# A minibinder for an ArnR1-like winged helix protein

Our target is an ArnR1-like winged helix-turn-helix domain-containing protein from an unclassified Methanothrix, possibly just one domain of it. The site spans its N-terminal segment, several helices and its C-terminal tail.

Target sequence: MVSNRYTKKIYVHILDACSNGAGKTQIVYECNLNFRAFESHMDNLIRAGLIRVETVDCRSHYFTTDKGREVLSRLNALIEMLSL

Starting binder, 85 residues: DEPELTDEQEAAADSFFFYFLLGLSRQLEKLGGSPDPEAARRVYLRTAERIVEDPDAFLEKRSKLSDEEIEEIGREAVRRIREAQ

Backbone model:
């Protein structure tokens, strides 16, 4: 069994979770994310253009962009090749 | 006994793992080649091990890597994989 430390794929999980839209609580739960790290990770993904945010009724919803889906697809292929 | 990372160090390591994979993916696309998967895996795991062993080296860079720096990470990864094959 490969150590979780060396195979962590948090950003790939976030991109996957947001494919059809997701809120903060859902992302934290589904990705087993450190709650304090959430803002930093999303900021990185938003700045890179891989995630966009929509705010409705003071609640943020995060969506993987077309660019994000392309990145997700390519990284999944690479992860499979590396047996991660 | 591996050292326990702070939340900030762990977040920096998580982001670098992503940038490493992204940079490598971009370089492999440009080169049109497919490396030996076992050599590539060894390089990835060794890199990840070193980051975890010395996470402070990545705190200053974790949230500000440019496309140029990601490209350089990818080029270095390919070089190391070729050396390991």
């Amino acid at each position: 069994m490969v150590s979780n430390r060396y195979t962590k794929k948090i950003y790939v999980h976030i991109l996957d979770a947001c494919s059809n839209g997701a809120g903060k609580t859902q992302i934290v739960y589904e990705c087993n994310l450190n709650f304090r790290a959430f803002e930093s990770h999303m900021d990185n993904l938003i700045r890179a253009g891989l995630i966009r945010v929509e705010t409705v009724d003071c609640r943020s919803h995060y969506f993987t962009t077309d660019k994000g889906r392309e990145v997700l697809s390519r990284l999944n292929a690479l992860i499979e090749m590396l047996s991660l | 006994d591996e050292p326990e990372l702070t939340d900030e160090q762990e977040a920096a390591a998580d982001s670098f793992f992503f940038y490493f994979l992204l940079g490598l993916s971009r370089q492999l696309e440009k080169l049109g080649g497919s490396p030996d998967p076992e050599a590539a895996r060894r390089v990835y795991l060794r890199t990840a091990e070193r980051i975890v062993e010395d996470p402070d080296a990545f705190l200053e860079k974790r949230s500000k890597l440019s496309d140029e720096e990601i490209e350089e990470i990818g080029r270095e990864a390919v070089r190391r994989i070729r050396e390991a094959q």

Nothing here is measured; all structures and binding effects are computational predictions. Each mutant carries substitutions in the binder and is compared with the current lead, initially the starting design.

## The first helix and its neighbors

We begin with Asp7Glu/Phe18Glu. Asp7 hydrogen-bonds to target Asn34 and pairs with Arg36, while Phe18 nestles among the target's Tyr11, Leu45, Leu50, Val71 and Leu75. Computed binding drops sharply, and no reliable pose emerges. Charge in that oily pocket is the likely problem, though the substitutions are not tested separately.

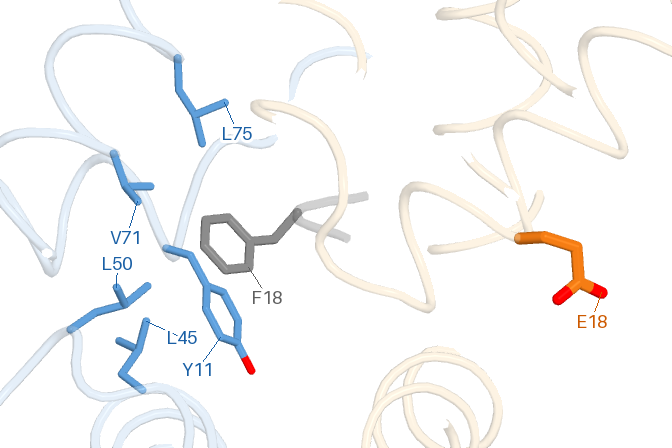
Phe18Glu, overlaid on the earlier pose near target Tyr11, Leu45, Leu50, Val71 and Leu75, with the old side chain gray, the new one orange and target residues blue. These views use one predicted model apiece and draw its polar contacts as dashes; the text goes by what most predictions agree on, which may be fewer bonds.

Asp14Ile replaces a residue that forms a salt bridge with target Lys8 and rests against Ile10 and His41. This mutant underperforms in silico. The binder shifts, and the isoleucine meets target Tyr11 instead, probably a poor trade for the charge pair.

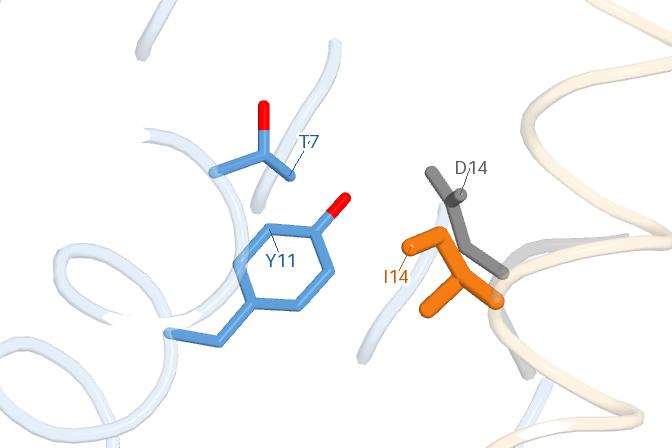
Asp14Ile near target Thr7 and Tyr11, with the old binder overlaid on the new pose.

In the second helix, Ala40Glu/Arg41Trp changes an alanine grazing target Leu82 and an arginine hydrogen-bonded to the backbone of target Leu82 and Ser83. By the model, binding is far less likely. In a shifted pose, Glu40 pairs with target Arg74 and Trp41 lies on Met81 and Leu82, apparently without compensating for the lost hydrogen bonds.

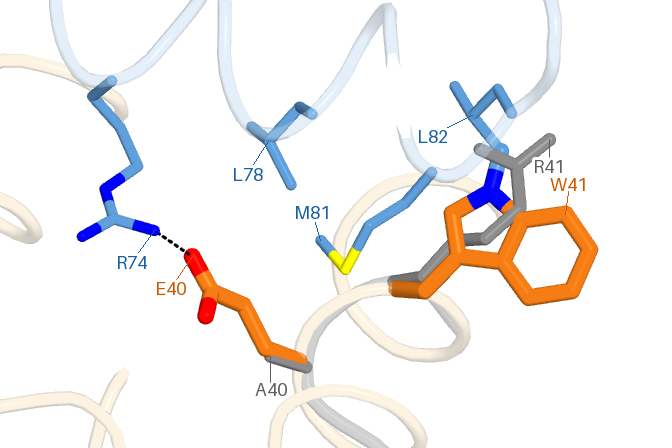
Ala40Glu/Arg41Trp near target Arg74, Leu78, Met81 and Leu82, with the old binder overlaid on the new pose.

Next is Leu21Val/Glu49Leu. Leu21 touches target Leu78; Glu49 has no lasting partner. The mutant underperforms badly in silico. Val21 reaches target Leu75 and Leu78, and Leu49 finds Tyr6, but the binder's Phe18 loses target Leu45. These contacts do not readily explain so large a fall.

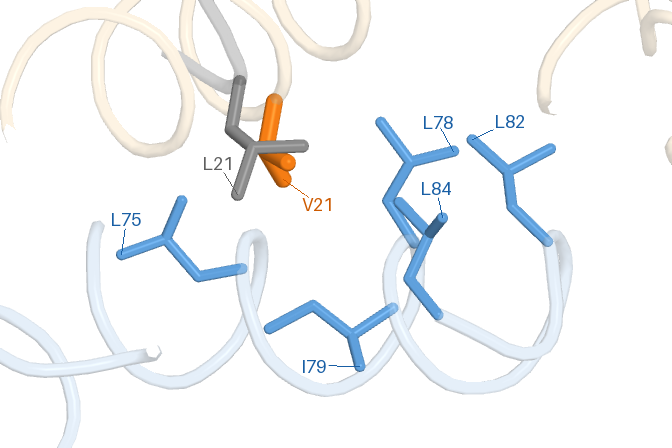
Leu21Val near target Leu75, Leu78, Ile79, Leu82 and Leu84.

Glu2Ser removes a side chain that lies along target Arg5 and pairs with its charge. Computed binding holds about level. The serine makes no persistent contact, suggesting that this peripheral salt bridge is dispensable.

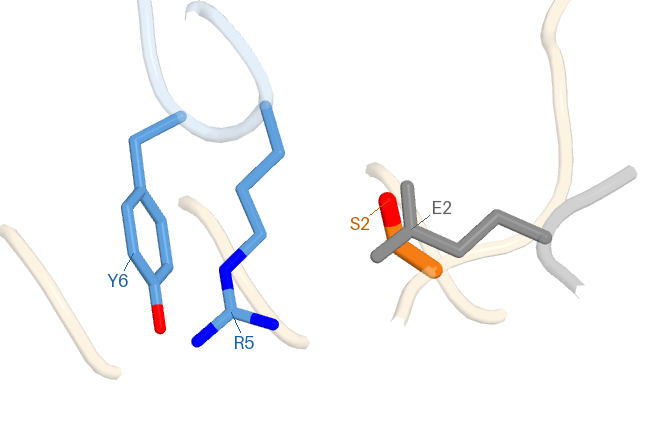
Glu2Ser near target Arg5 and Tyr6.

## Around the target's last helix

In Asp7Ser/Ser25Glu, we revisit the partner of target Asn34 and Arg36, and change a serine that skims target Arg74, Leu75 and Leu78. The model sees little difference. Ser7 keeps the hydrogen bond but not the salt bridge, while Glu25 leans on target Arg74 and Leu75. A loss and a gain may cancel.

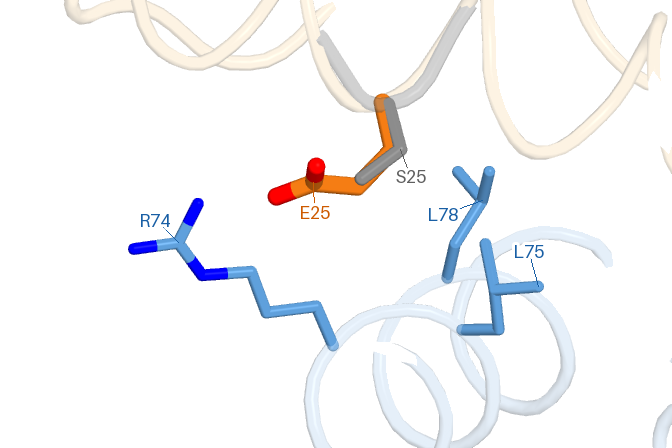
Ser25Glu near target Arg74, Leu75 and Leu78.

Ala40Asp, on its own, alters the light contact with target Leu82. Computed binding plunges, leaving no dependable pose. Together with the earlier glutamate, this suggests that an acid fits poorly beside the target's nonpolar tail.

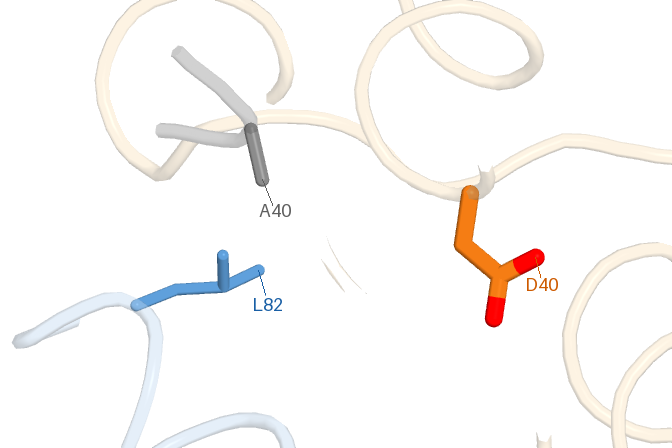
Ala40Asp, overlaid on the earlier pose near target Leu82.

Now take Tyr19Ala/Leu24Lys. Tyr19 just brushes target Asn44, and Leu24 sits against Leu78. This mutant is much less likely to bind, by the model, which cannot place it confidently. Lysine may disrupt a nonpolar contact, or losing the ring may weaken the binder's fold.

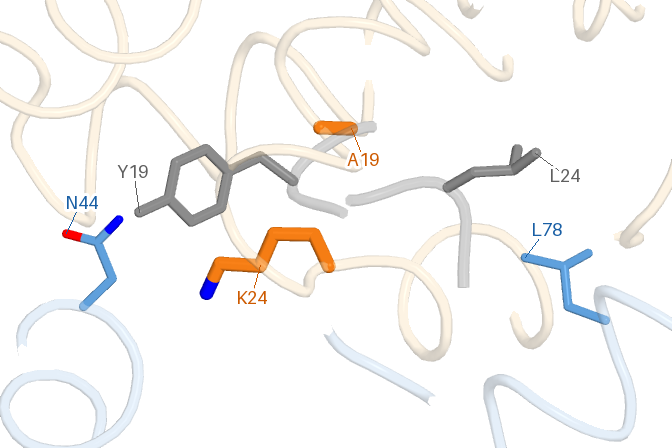
Tyr19Ala/Leu24Lys, overlaid on the earlier pose near target Asn44 and Leu78.

Leu24Ile changes that same neighbor of target Leu78. In silico, it performs on a par with the current lead. The contact survives, so nonpolar character may matter more here than exact shape.

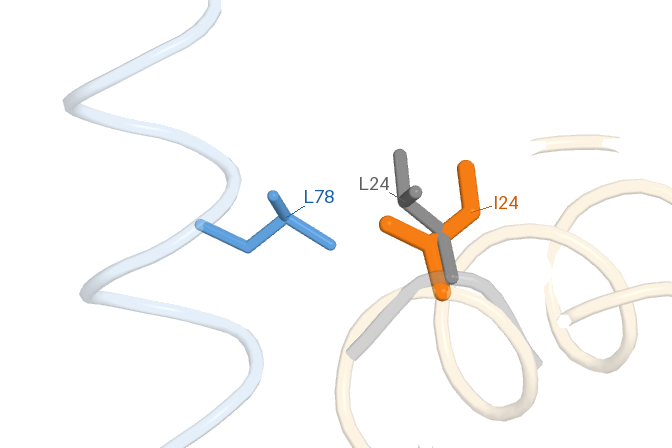
Leu24Ile beside target Leu78.

Ser25Met lengthens the side chain skimming target Arg74, Leu75 and Leu78. Computed binding hardly moves. Methionine settles on the first two, as glutamate did, so this position seems permissive.

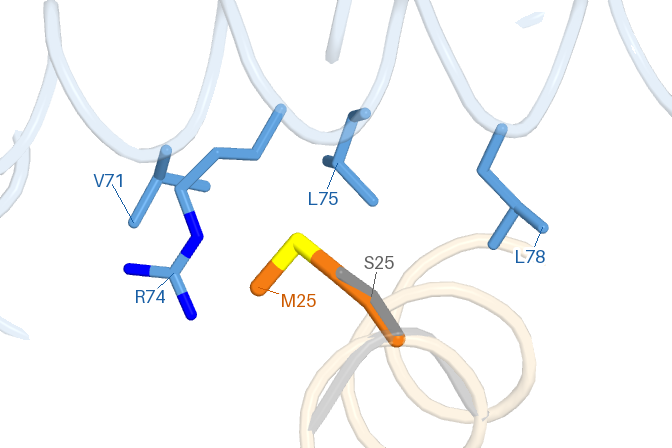
Ser25Met near target Val71, Arg74, Leu75 and Leu78.

## Along the target's N-terminal segment

Asp1Asn/Phe17Gln changes two residues with no consistent target contact. The mutant outperforms in silico and becomes the current lead. Asn1 stays unengaged, but Gln17 hydrogen-bonds to the backbone of target Tyr6 and Lys9. An amide can satisfy exposed backbone groups as a phenyl ring cannot, making Gln17 the likelier contributor, although it is never tested alone.

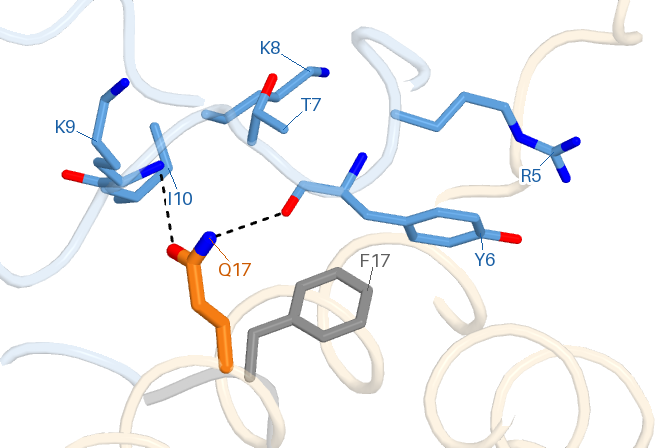
Phe17Gln beside the target stretch from Arg5 to Ile10.

On that background comes Leu28Thr/Tyr44Asp. Leu28 lightly touches target Leu78; Tyr44 contacts target Tyr6 and Leu84 and hydrogen-bonds to the Tyr6 backbone. Computed binding falls steeply, with no trustworthy pose. Aspartate is probably too short and polar to bridge the target's two ends, though Thr28 may also contribute.

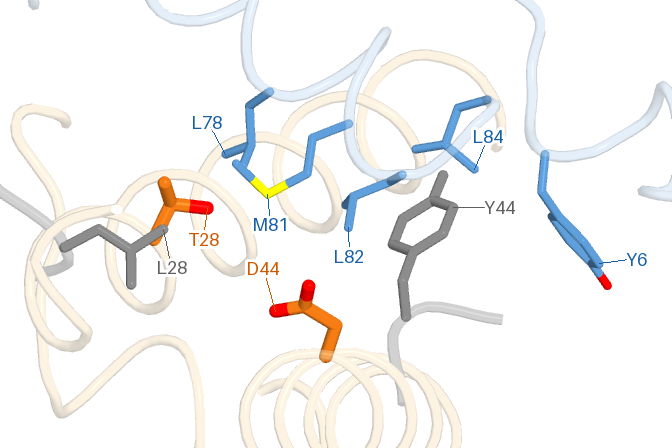
Leu28Thr/Tyr44Asp, overlaid on the earlier pose near target Tyr6, Leu78, Met81, Leu82 and Leu84.

With Leu5Asn/Leu45Met, we replace one leucine lying on target Arg5 and another on Val2 and Tyr6. The model finds binding far less likely and settles on no convincing pose. Either leucine may help hold the target's N-terminal segment in place.

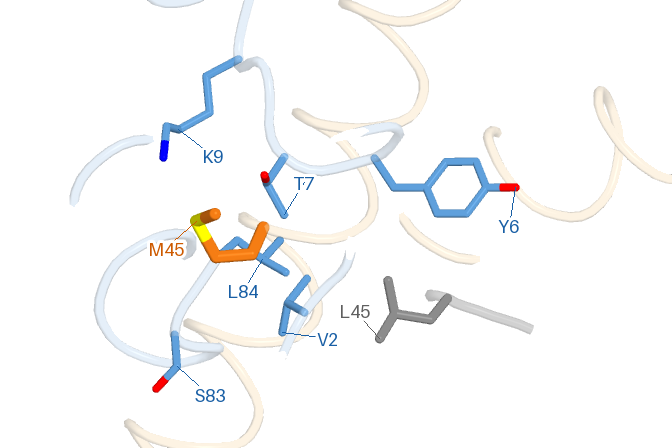
Leu45Met, overlaid on the earlier pose near target Val2, Tyr6, Thr7, Lys9, Ser83 and Leu84.

## Across the first helix's contact face

Asp7Ser/Glu29Ile removes the acids paired with target Arg36 and Arg74, respectively. Computed binding goes down. Ser7 now only grazes target Asn34, and Ile29 touches Arg74 without balancing its charge. Since Ser7 was tolerated in another combination, the cost may come from losing Glu29, or both salt bridges together.

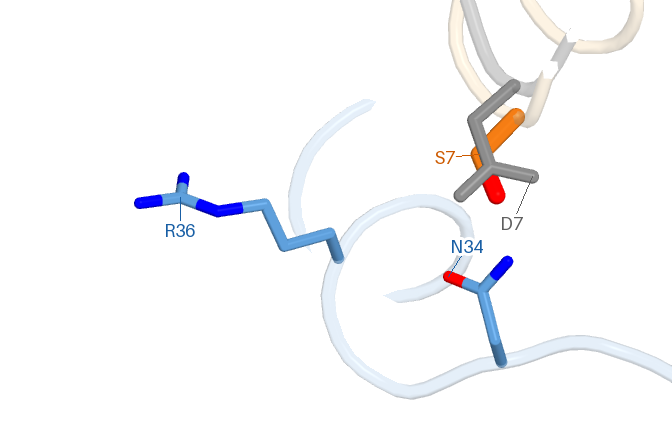
Asp7Ser near target Asn34 and Arg36.

Consider Leu21Asp/Leu45Met. In the current lead, Leu21 contacts target Leu78 and Ile79, and Leu45 contacts Val2 and Tyr6. The mutant underperforms by a wide margin in silico. The binder shifts, Asp21 disengages, and Met45 moves to target Lys8. An acid seems ill suited to that nonpolar patch, but Met45, present in two poorly ranked mutants, is also suspect.

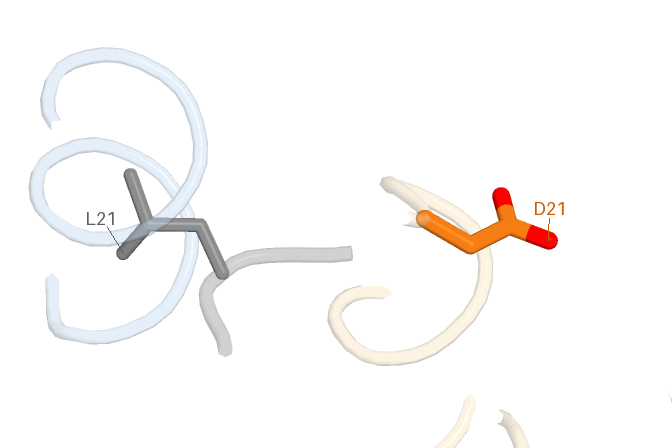
Leu21Asp, with the old binder overlaid on the new pose and no target residue close enough to draw.

Ala11Ile enlarges a residue that scarcely reaches target His41. Computed binding goes up, and this mutant becomes the current lead. Ile11 rests on target Arg36 and Ala37, while the binder's Glu8 takes over the Arg36 salt bridge from Asp7. The branched side chain plausibly fills space that alanine left open.

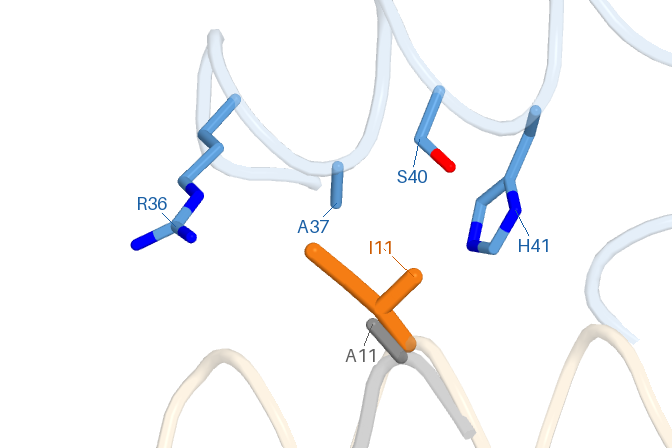
Ala11Ile near target Arg36, Ala37, Ser40 and His41.

## The whole interface

The best design carries Asp1Asn/Ala11Ile/Phe17Gln. It far outperforms the starting binder in silico, and its interface is confidently predicted.

Final sequence: NEPELTDEQEIAADSFQFYFLLGLSRQLEKLGGSPDPEAARRVYLRTAERIVEDPDAFLEKRSKLSDEEIEEIGREAVRRIREAQ

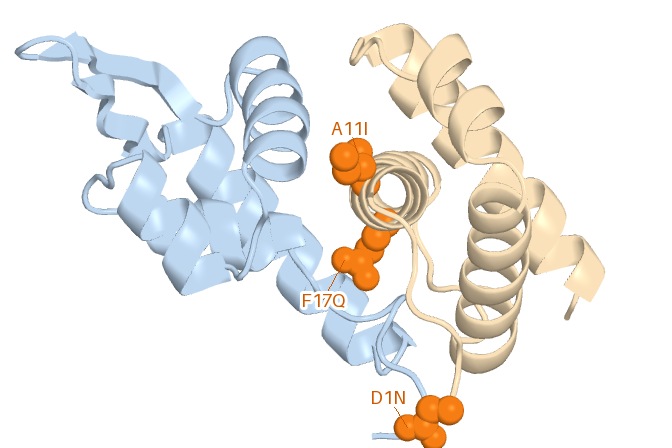
The final complex, with the target pale blue, the binder pale orange and side chains that differ from the start as orange spheres.

So what does this target want? The predictions favor a nonpolar center: binder Phe18 in the pocket around target Tyr11, Leu21 and a leucine or isoleucine at 24 against target Leu78, and Ile11 against target Arg36 and Ala37. They favor keeping binder Tyr44 and Leu45 beside target Tyr6, with a small, uncharged residue at 40.

Around that center, they favor matched polar groups: binder Gln17 and Arg41 for exposed target backbone, Asp14 near target Lys8 and Ile10, and acids facing target Arg36 and Arg74. Binder positions 2 and 25 look forgiving.

The clearest things to avoid are aspartate at 40 and isoleucine at 14, each tested alone. Charges at binder positions 18, 21, 24 and 44 also look unfavorable, though that evidence comes only from paired substitutions.